Student: What is the starting design, and how does it sit on its target?

The target is a PilZ domain-containing protein from unclassified Elusimicrobiota, possibly just one domain of it: MSERLYDSYERKYKRASTAILLDMAPVDSLTRKSRGCIVDLSLGGMAVESETDYKMDREILLSINLPIRITGKIVRKEWNTQENLYNYGIEYTKISFFDKLRLKKYVKTLIKLLTGARS

The binder is a nanobody, numbered sequentially along the chain rather than by an antibody scheme: EVQLVESGGGLVQAGGSLRLSCAASGFTGRVGLMTWYRQAPGKEREWVAAILGDDVTEYADSVKGRFTISRDNSKNTVYLQMNSLKPEDTAVYYCNVRRFRLRGPPLEYWGQGTQVTVSS

Co-folded model of the target and the binder:
């Protein structure tokens, strides 16, 4: 039985949703992990939605797809009244050269996943 | 109200250049993934170029090396610089925004499109 177009779209959405998730933990409290969703991402910073209340200027360990680890500082914090979530702007403060290469590859893969050809 | 407005289309000779713009308004916070698609007469809509953030880009093979996507996050505007245009680039060009959320399906928005016509 051929896969329905709607079912194919649902599976692509589920994969994209998983790919944009990250783990967050304060650098001084690494056992206090939380989940975030990447809304926007560059090689120098990211925008994240999270349920967790973090203070401005707090340093957070960001873990993406498990070989990529980034330390970043919260430089913008807004409450999203429509979603009841925090929107954070995060500037990277520590990322290795090798993880920067991995991040570039990850973002290109994410773009392809999000923009894939319509079936 | 969220709106995407494309501009910069027109008629140009083969080998020429055009710069398309897409202004995004009505968003709270960052816009997310900004993408250009195009649709030529009698063909399906196809992906052209995408940018996430301000510095990571991808291009369809047919335009790579000729087109450059960029964005100005202070204006929530994405640009497509199109050089070395060919008649095969003739299409309506559409701006698209995709924004992921922690809960629920991604939000997707489309502009109305802008016509690009490349004459030989």
């Amino acid at each position: 039985m051929s896969e329905r177009l709607y079912d194919s779209y649902e599976r692509k959405y589920k994969r994209a949703s998983t790919a944009i998730l990250l783990d967050m933990a304060p650098v001084d409290s690494l056992t206090r992990k939380s989940r975030g969703c990447i809304v926007d991402l560059s090689l120098g910073g990211m925008a994240v939605e999270s349920e967790t209340d973090y203070k401005m200027d707090r340093e957070i360990l960001l873990s993406i797809n498990l070989p990529i680890r980034i330390t970043g500082k919260i430089v913008r914090k807004e409450w999203n009244t429509q979603e009841n979530l925090y929107n954070y702007g995060i500037e990277y403060t520590k990322i290795s050269f090798f993880d920067k290469l991995r991040l570039k590859k990850y973002v290109k893969t994410l773009i392809k996943l999000l923009t894939g050809a319509r079936s | 109200e969220v709106q995407l407005v494309e501009s910069g289309g027109g008629l140009v000779q083969a080998g020429g250049s055009l710069r398309l713009s897409c202004a995004a308004s009505g968003f709270t916070g960052r816009v997310g993934l900004m993408t250009w698609y195009r649709q030529a007469p009698g063909k399906e809509r196809e992906w052209v170029a995408a940018i996430l953030g301000d510095d990571v880009t991808e291009y369809a093979d047919s335009v790579k090396g000729r087109f450059t996507i960029s964005r100005d996050n202070s204006k929530n505007t994405v640009y497509l610089q199109m050089n070395s245009l060919k008649p095969e680039d003739t299409a309506v060009y559409y701006c698209n925004v995709r924004r992921f959320r922690l809960r629920g399906p991604p939000l997707e928005y489309w502009g109305q499109g802008t016509q690009v016509t490349v004459s030989s």

Tutor: Every structure and every effect on binding here is a computed prediction, not a measurement. The binder's CDR2 lies along the target's strand at D40 to S42 and touches a helix at V107, K108 and I111. CDR3 reaches from target I20 and L114 across to C37, E51 and L85. CDR1 and the framework add contacts, including a salt bridge from binder R71 to target D40.

Student: Should R30Q/R101N be considered a downgrade from the starting design?

Tutor: Yes, a predicted downgrade. In CDR1, R30 rests against target D40 and A47, close to the like charge of R76. Glutamine removes that possible repulsion but keeps only A47. In CDR3, position 101 merely grazes the target with either residue. Losing a positive charge beside D40 may matter, but the two substitutions can't be separated.

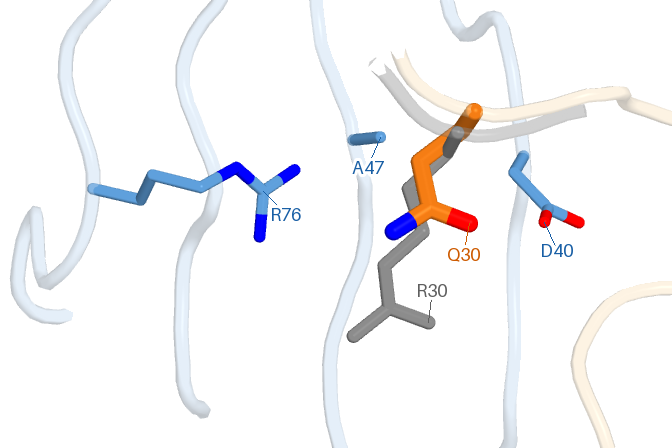
R30Q beside target D40, A47 and R76, with the old side chain gray, the new one orange and target residues blue. In every panel, a dashed line is a polar contact in that particular model; the description keeps to bonds found in a majority of the models.

Student: Does R103H damage binding?

Tutor: It doesn't; predicted binding is stable. This CDR3 arginine lies against target E51 and L85 and forms a salt bridge with E51. Histidine keeps just a hydrogen bond to E51, which apparently suffices. The starting design remains the incumbent, the best so far.

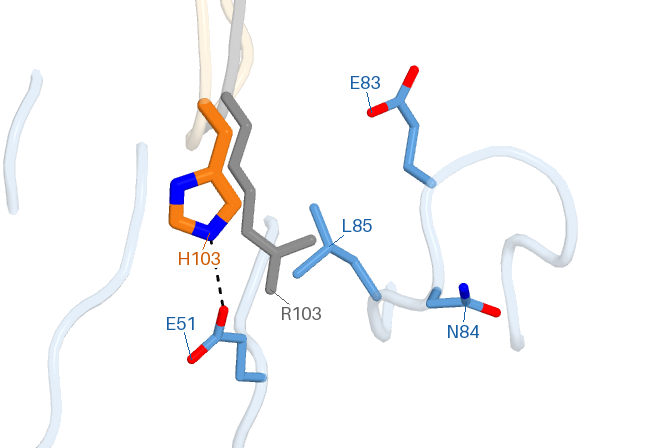
R103H with target E51, E83, N84 and L85.

Student: Does T35V cost us anything?

Tutor: No cost; binding is predicted to hold. T35 in CDR1 only brushes target T115. Valine swaps a hydroxyl for a methyl and settles against it, but brings no clear gain, so T35 stays.

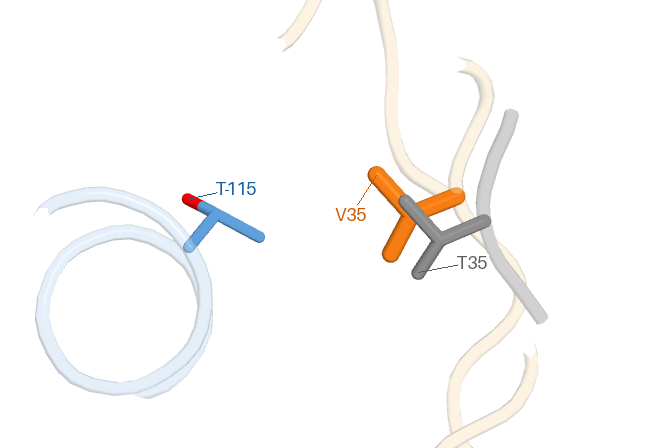
T35V next to target T115.

Student: Is F100D a downgrade from the incumbent?

Tutor: Yes, it is predicted to be. F100 in CDR3 sits against the target's hydrophobic I20 and L114. Aspartate only skims the nearby surface, and binder P106 loses target Y13. New contacts elsewhere don't compensate, probably because a short, charged side chain leaves that greasy patch uncovered.

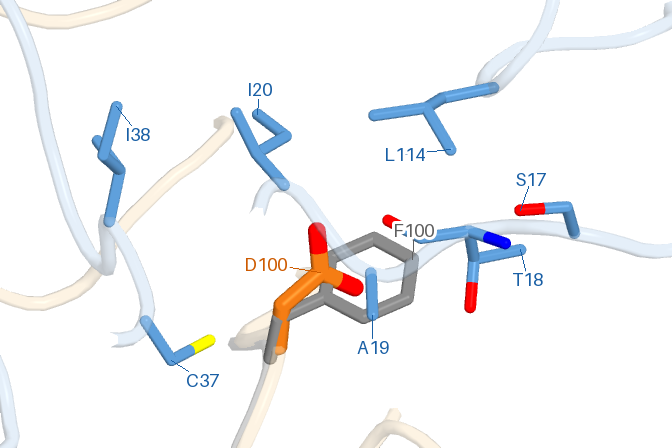
F100D among target S17, T18, A19, I20, C37, I38 and L114.

Student: Does L52M harm binding?

Tutor: It doesn't; predicted binding improves, and this mutant becomes the incumbent. In CDR2, methionine keeps leucine's contacts with target L41, V107 and I111 and adds D40, while binder R99 gains a salt bridge to target E49. A flexible, unbranched chain may fit better between strand and helix. Both new contacts also appear in the less favored R30Q/R101N mutant, though, so they aren't the whole explanation.

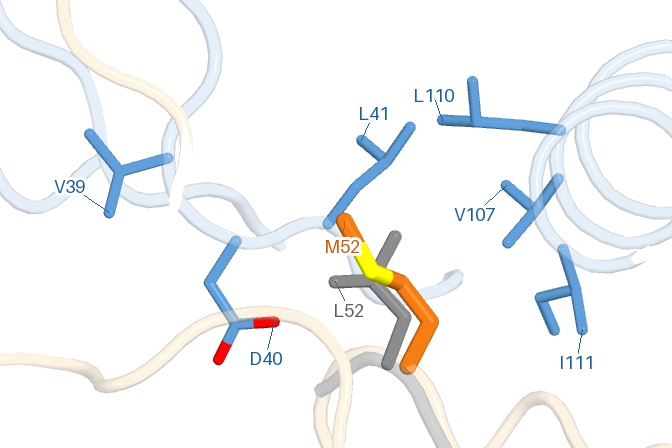
L52M with target V39, D40, L41, V107, L110 and I111.

Student: Is there a price for G53P?

Tutor: Yes, a large predicted loss of binding. The backbone of G53 in CDR2 hydrogen-bonds to target D40. With proline, the binder has no reliable placement, so there are no new contacts to read. Proline lacks a backbone NH and restricts the chain's geometry, which may keep the loop from lying along the strand.

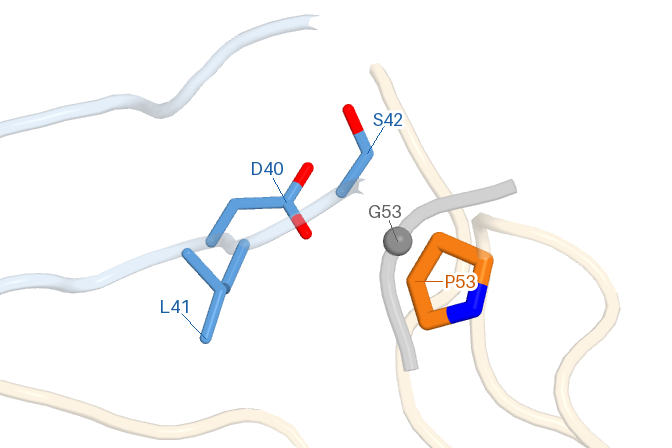
G53P by target D40, L41 and S42.

Student: Should I count L102F as a downgrade?

Tutor: No, it is predicted to be essentially a lateral move. L102 in CDR3 contacts target C37, E51 and L85, and its backbone hydrogen-bonds to E49. Phenylalanine keeps all that and spreads over G36, E49 and S50. The site seems to accept a larger hydrophobic group without rewarding it, so leucine stays.

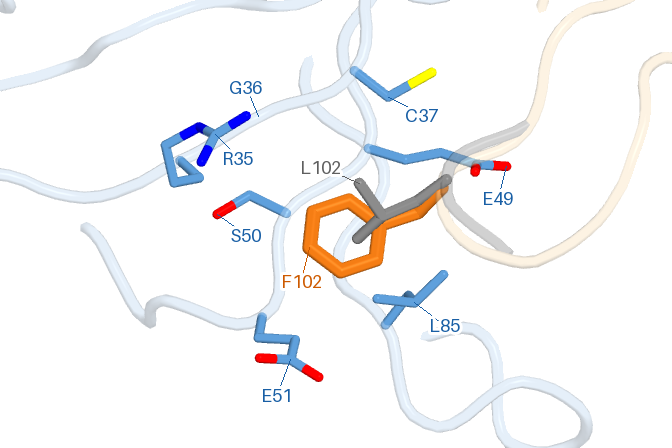
L102F against target R35, G36, C37, E49, S50, E51 and L85.

Student: Does M52L/L102I damage binding?

Tutor: It does; predicted binding suffers. The restored L52 loses target I111. I102 keeps the backbone bond to target E49 but no longer lies against E51, and binder F100 loses target A16. Undoing the earlier gain at 52 could be enough to explain this, so we can't single out the isoleucine.

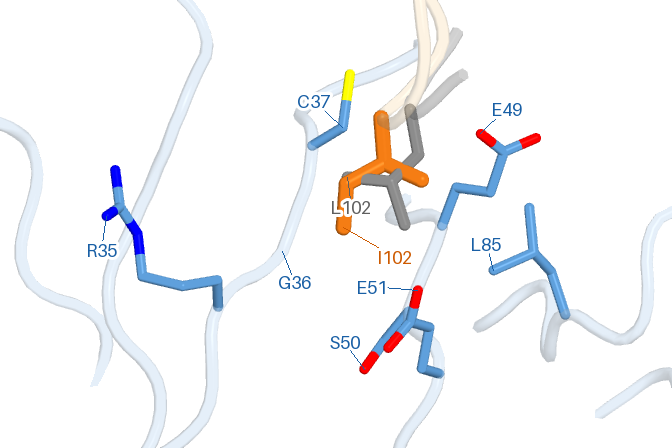
L102I with target R35, G36, C37, E49, S50, E51 and L85.

Student: Do we give up anything with G53H?

Tutor: No, modelled binding holds, and the incumbent stays. Histidine rests on target S42 and the backbone bond to D40 goes. Binder M52 loses target V107 and I111, while F100 gains target I38 and V39. Since both a large side chain and the loss of that bond are tolerated, proline's trouble is more likely its rigid backbone.

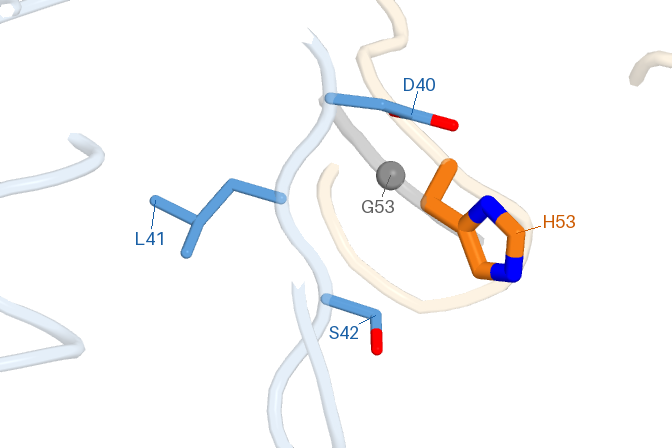
G53H by target D40, L41 and S42.

Student: Is D55L a step down from the incumbent?

Tutor: No, the prediction is a sideways step. D55 in CDR2 touches target S42 and L43 and hydrogen-bonds to the L43 backbone. Leucine instead leans on target L41, L43 and K104. The neighboring binder D54 takes over the hydrogen bond, which may cushion the change, though binder M52, V56 and T57 each lose a contact.

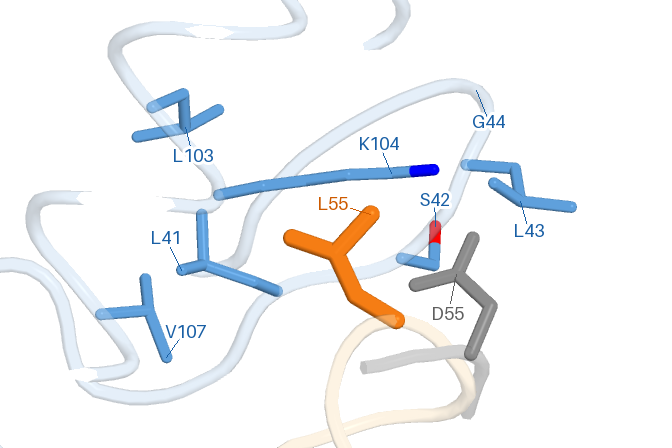
D55L among target L41, S42, L43, G44, L103, K104 and V107.

Student: Does D55E hurt binding?

Tutor: It doesn't; computed binding is steady. The longer glutamate still touches target L43 but gives up S42 and the hydrogen bond, and binder R99 loses its salt bridge to target E49. Neither bond looks essential. With no gain from either replacement, D55 stays.

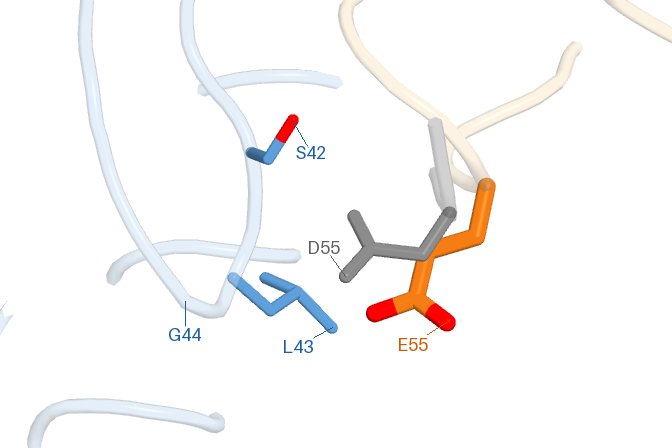
D55E beside target S42, L43 and G44.

Student: Does D54L/F100Y cost us any binding?

Tutor: No predicted cost, though no gain to carry forward either. D54 in CDR2 hardly reaches target S42, whereas L54 bonds to it through its own backbone. Y100 keeps phenylalanine's contacts with target A16, I20 and L114 and adds a hydrogen bond to the L114 backbone. That fits a preference for a ring over aspartate at 100, although the paired substitutions could mask each other.

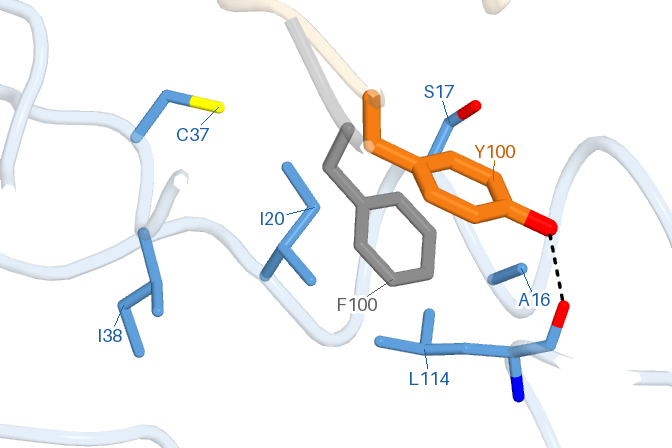
F100Y with target A16, S17, I20, C37, I38 and L114.

Student: Should V56I/E58D be considered a downgrade?

Tutor: No, a predicted upgrade, and the new incumbent. Both positions are in CDR2. I56 keeps valine's contacts with target L43 and V107 and adds S42. The shorter D58 still touches target K108 but loses the salt bridge to it, along with contacts to I111 and K112.

Meanwhile binder W47 and A50 come against target I111 and binder Y37 against target T115, while binder M52, T57 and F100 each lose a contact. The nanobody may be seating differently on the helix, but neither substitution can take the credit alone.

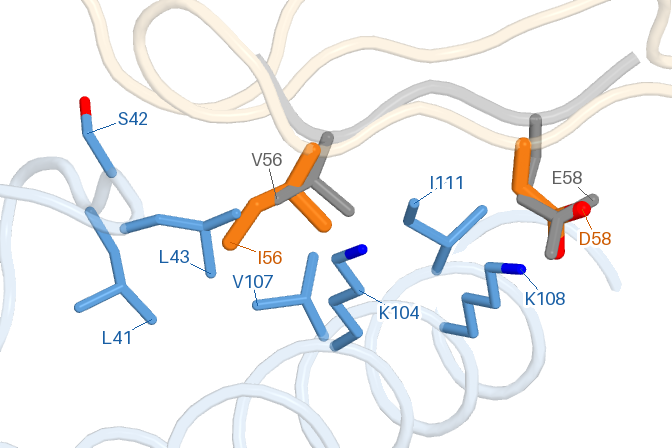
V56I/E58D with target L41, S42, L43, K104, V107, K108 and I111.

Student: Does L102R damage binding?

Tutor: It does; binding is predicted to suffer. Arginine gains a salt bridge to target E51 but gives up leucine's packing on G36, C37, E51 and L85 and the backbone bond to E49. Farther off, binder Y37 and W47 lose their new helix contacts. A charge pair seems a poor exchange for hydrophobic coverage here.

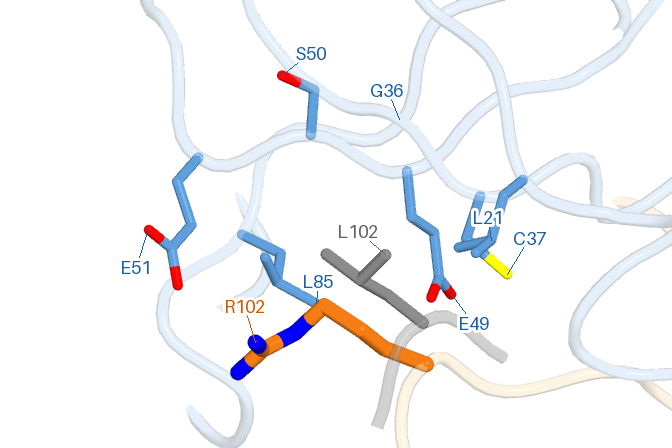
L102R among target L21, G36, C37, E49, S50, E51 and L85.

Student: Do we lose anything with R103T?

Tutor: No, binding is expected to hold. In the incumbent, R103 touches target L85, forms a salt bridge with E51 and hydrogen-bonds to the E83 backbone. Threonine makes only a hydrogen bond to E83, and binder P106 loses target Y13. As with histidine, the salt bridge looks dispensable, but nothing is gained, so R103 stays.

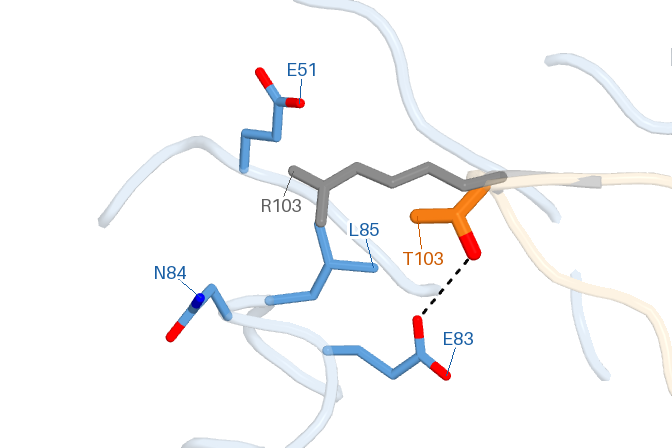
R103T with target E51, E83, N84 and L85.

Student: Is R98I a downgrade from the incumbent?

Tutor: No, it is a predicted upgrade and takes over as incumbent. R98 in CDR3 lies against target L114 and hydrogen-bonds to its backbone. Isoleucine keeps the packing without the bond, and binder L102 loses target E51. Those losses don't explain a gain. Perhaps a compact hydrophobic side chain suits L114 better than a charged one that is costly to shield from water.

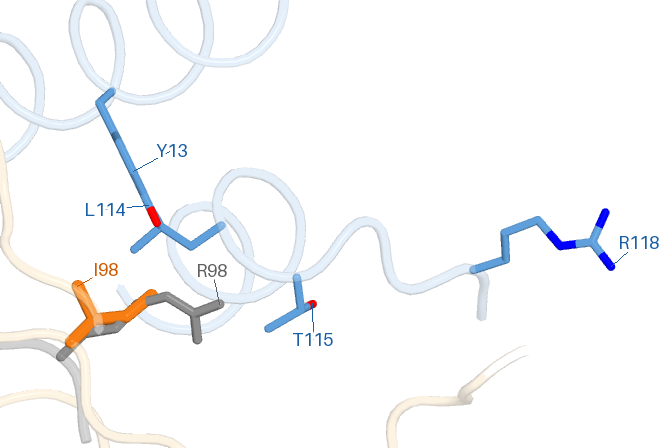
R98I near target Y13, L114, T115 and R118.

Student: Does E108D weaken binding?

Tutor: It doesn't; predicted binding is stable. Binder E108 in CDR3 hydrogen-bonds to target Y13, and the shorter aspartate does the same, so the incumbent stands.

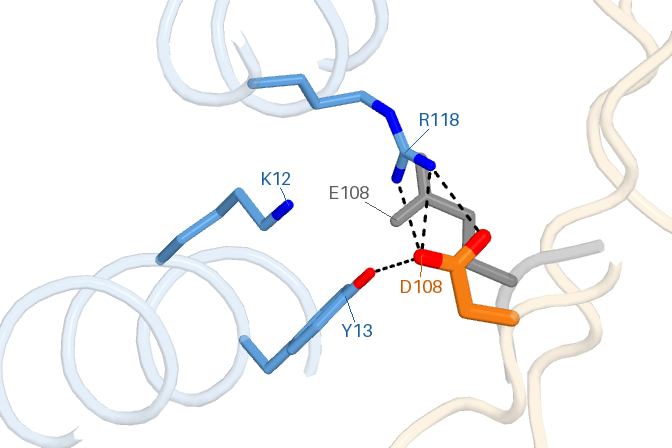
E108D with target K12, Y13 and R118.

Student: Which design comes out best overall?

Tutor: The one carrying L52M/V56I/E58D/R98I. Its interface is modelled with confidence, and it is predicted to bind far better than the starting design.

Its sequence is: EVQLVESGGGLVQAGGSLRLSCAASGFTGRVGLMTWYRQAPGKEREWVAAIMGDDITDYADSVKGRFTISRDNSKNTVYLQMNSLKPEDTAVYYCNVIRFRLRGPPLEYWGQGTQVTVSS

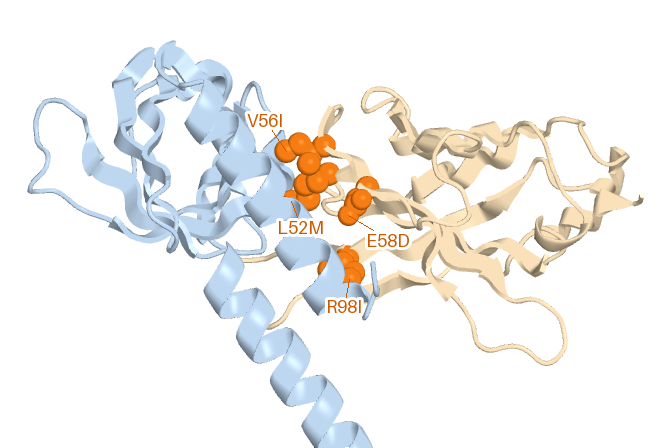
The whole final complex, with the target pale blue, the binder pale orange and side chains that differ from the start as orange spheres.

Student: So what does this target want from a binder?

Tutor: The predictions favor hydrophobic coverage of its helix and the neighboring strand. On the binder, that means methionine at 52 against target L41 and V107, isoleucine at 98 against L114, an aromatic ring at 100 against I20 and L114, and leucine or phenylalanine at 102 against C37 and L85. Isoleucine at 56 and aspartate at 58 are favored as a pair, with binder Y37, W47 and A50 meeting the helix at I111 and T115.

Binder G53 lies along the target's strand, and R30 and R71 form salt bridges to target D40 in the best design, although their separate contributions are untested. Binder positions 35, 55, 103 and 108 tolerate the replacements tried.

The predictions argue most strongly against proline at 53, and also against aspartate at 100, arginine at 102 and the R30Q/R101N pair. On this surface, they give little reason to trade hydrophobic packing for an extra salt bridge.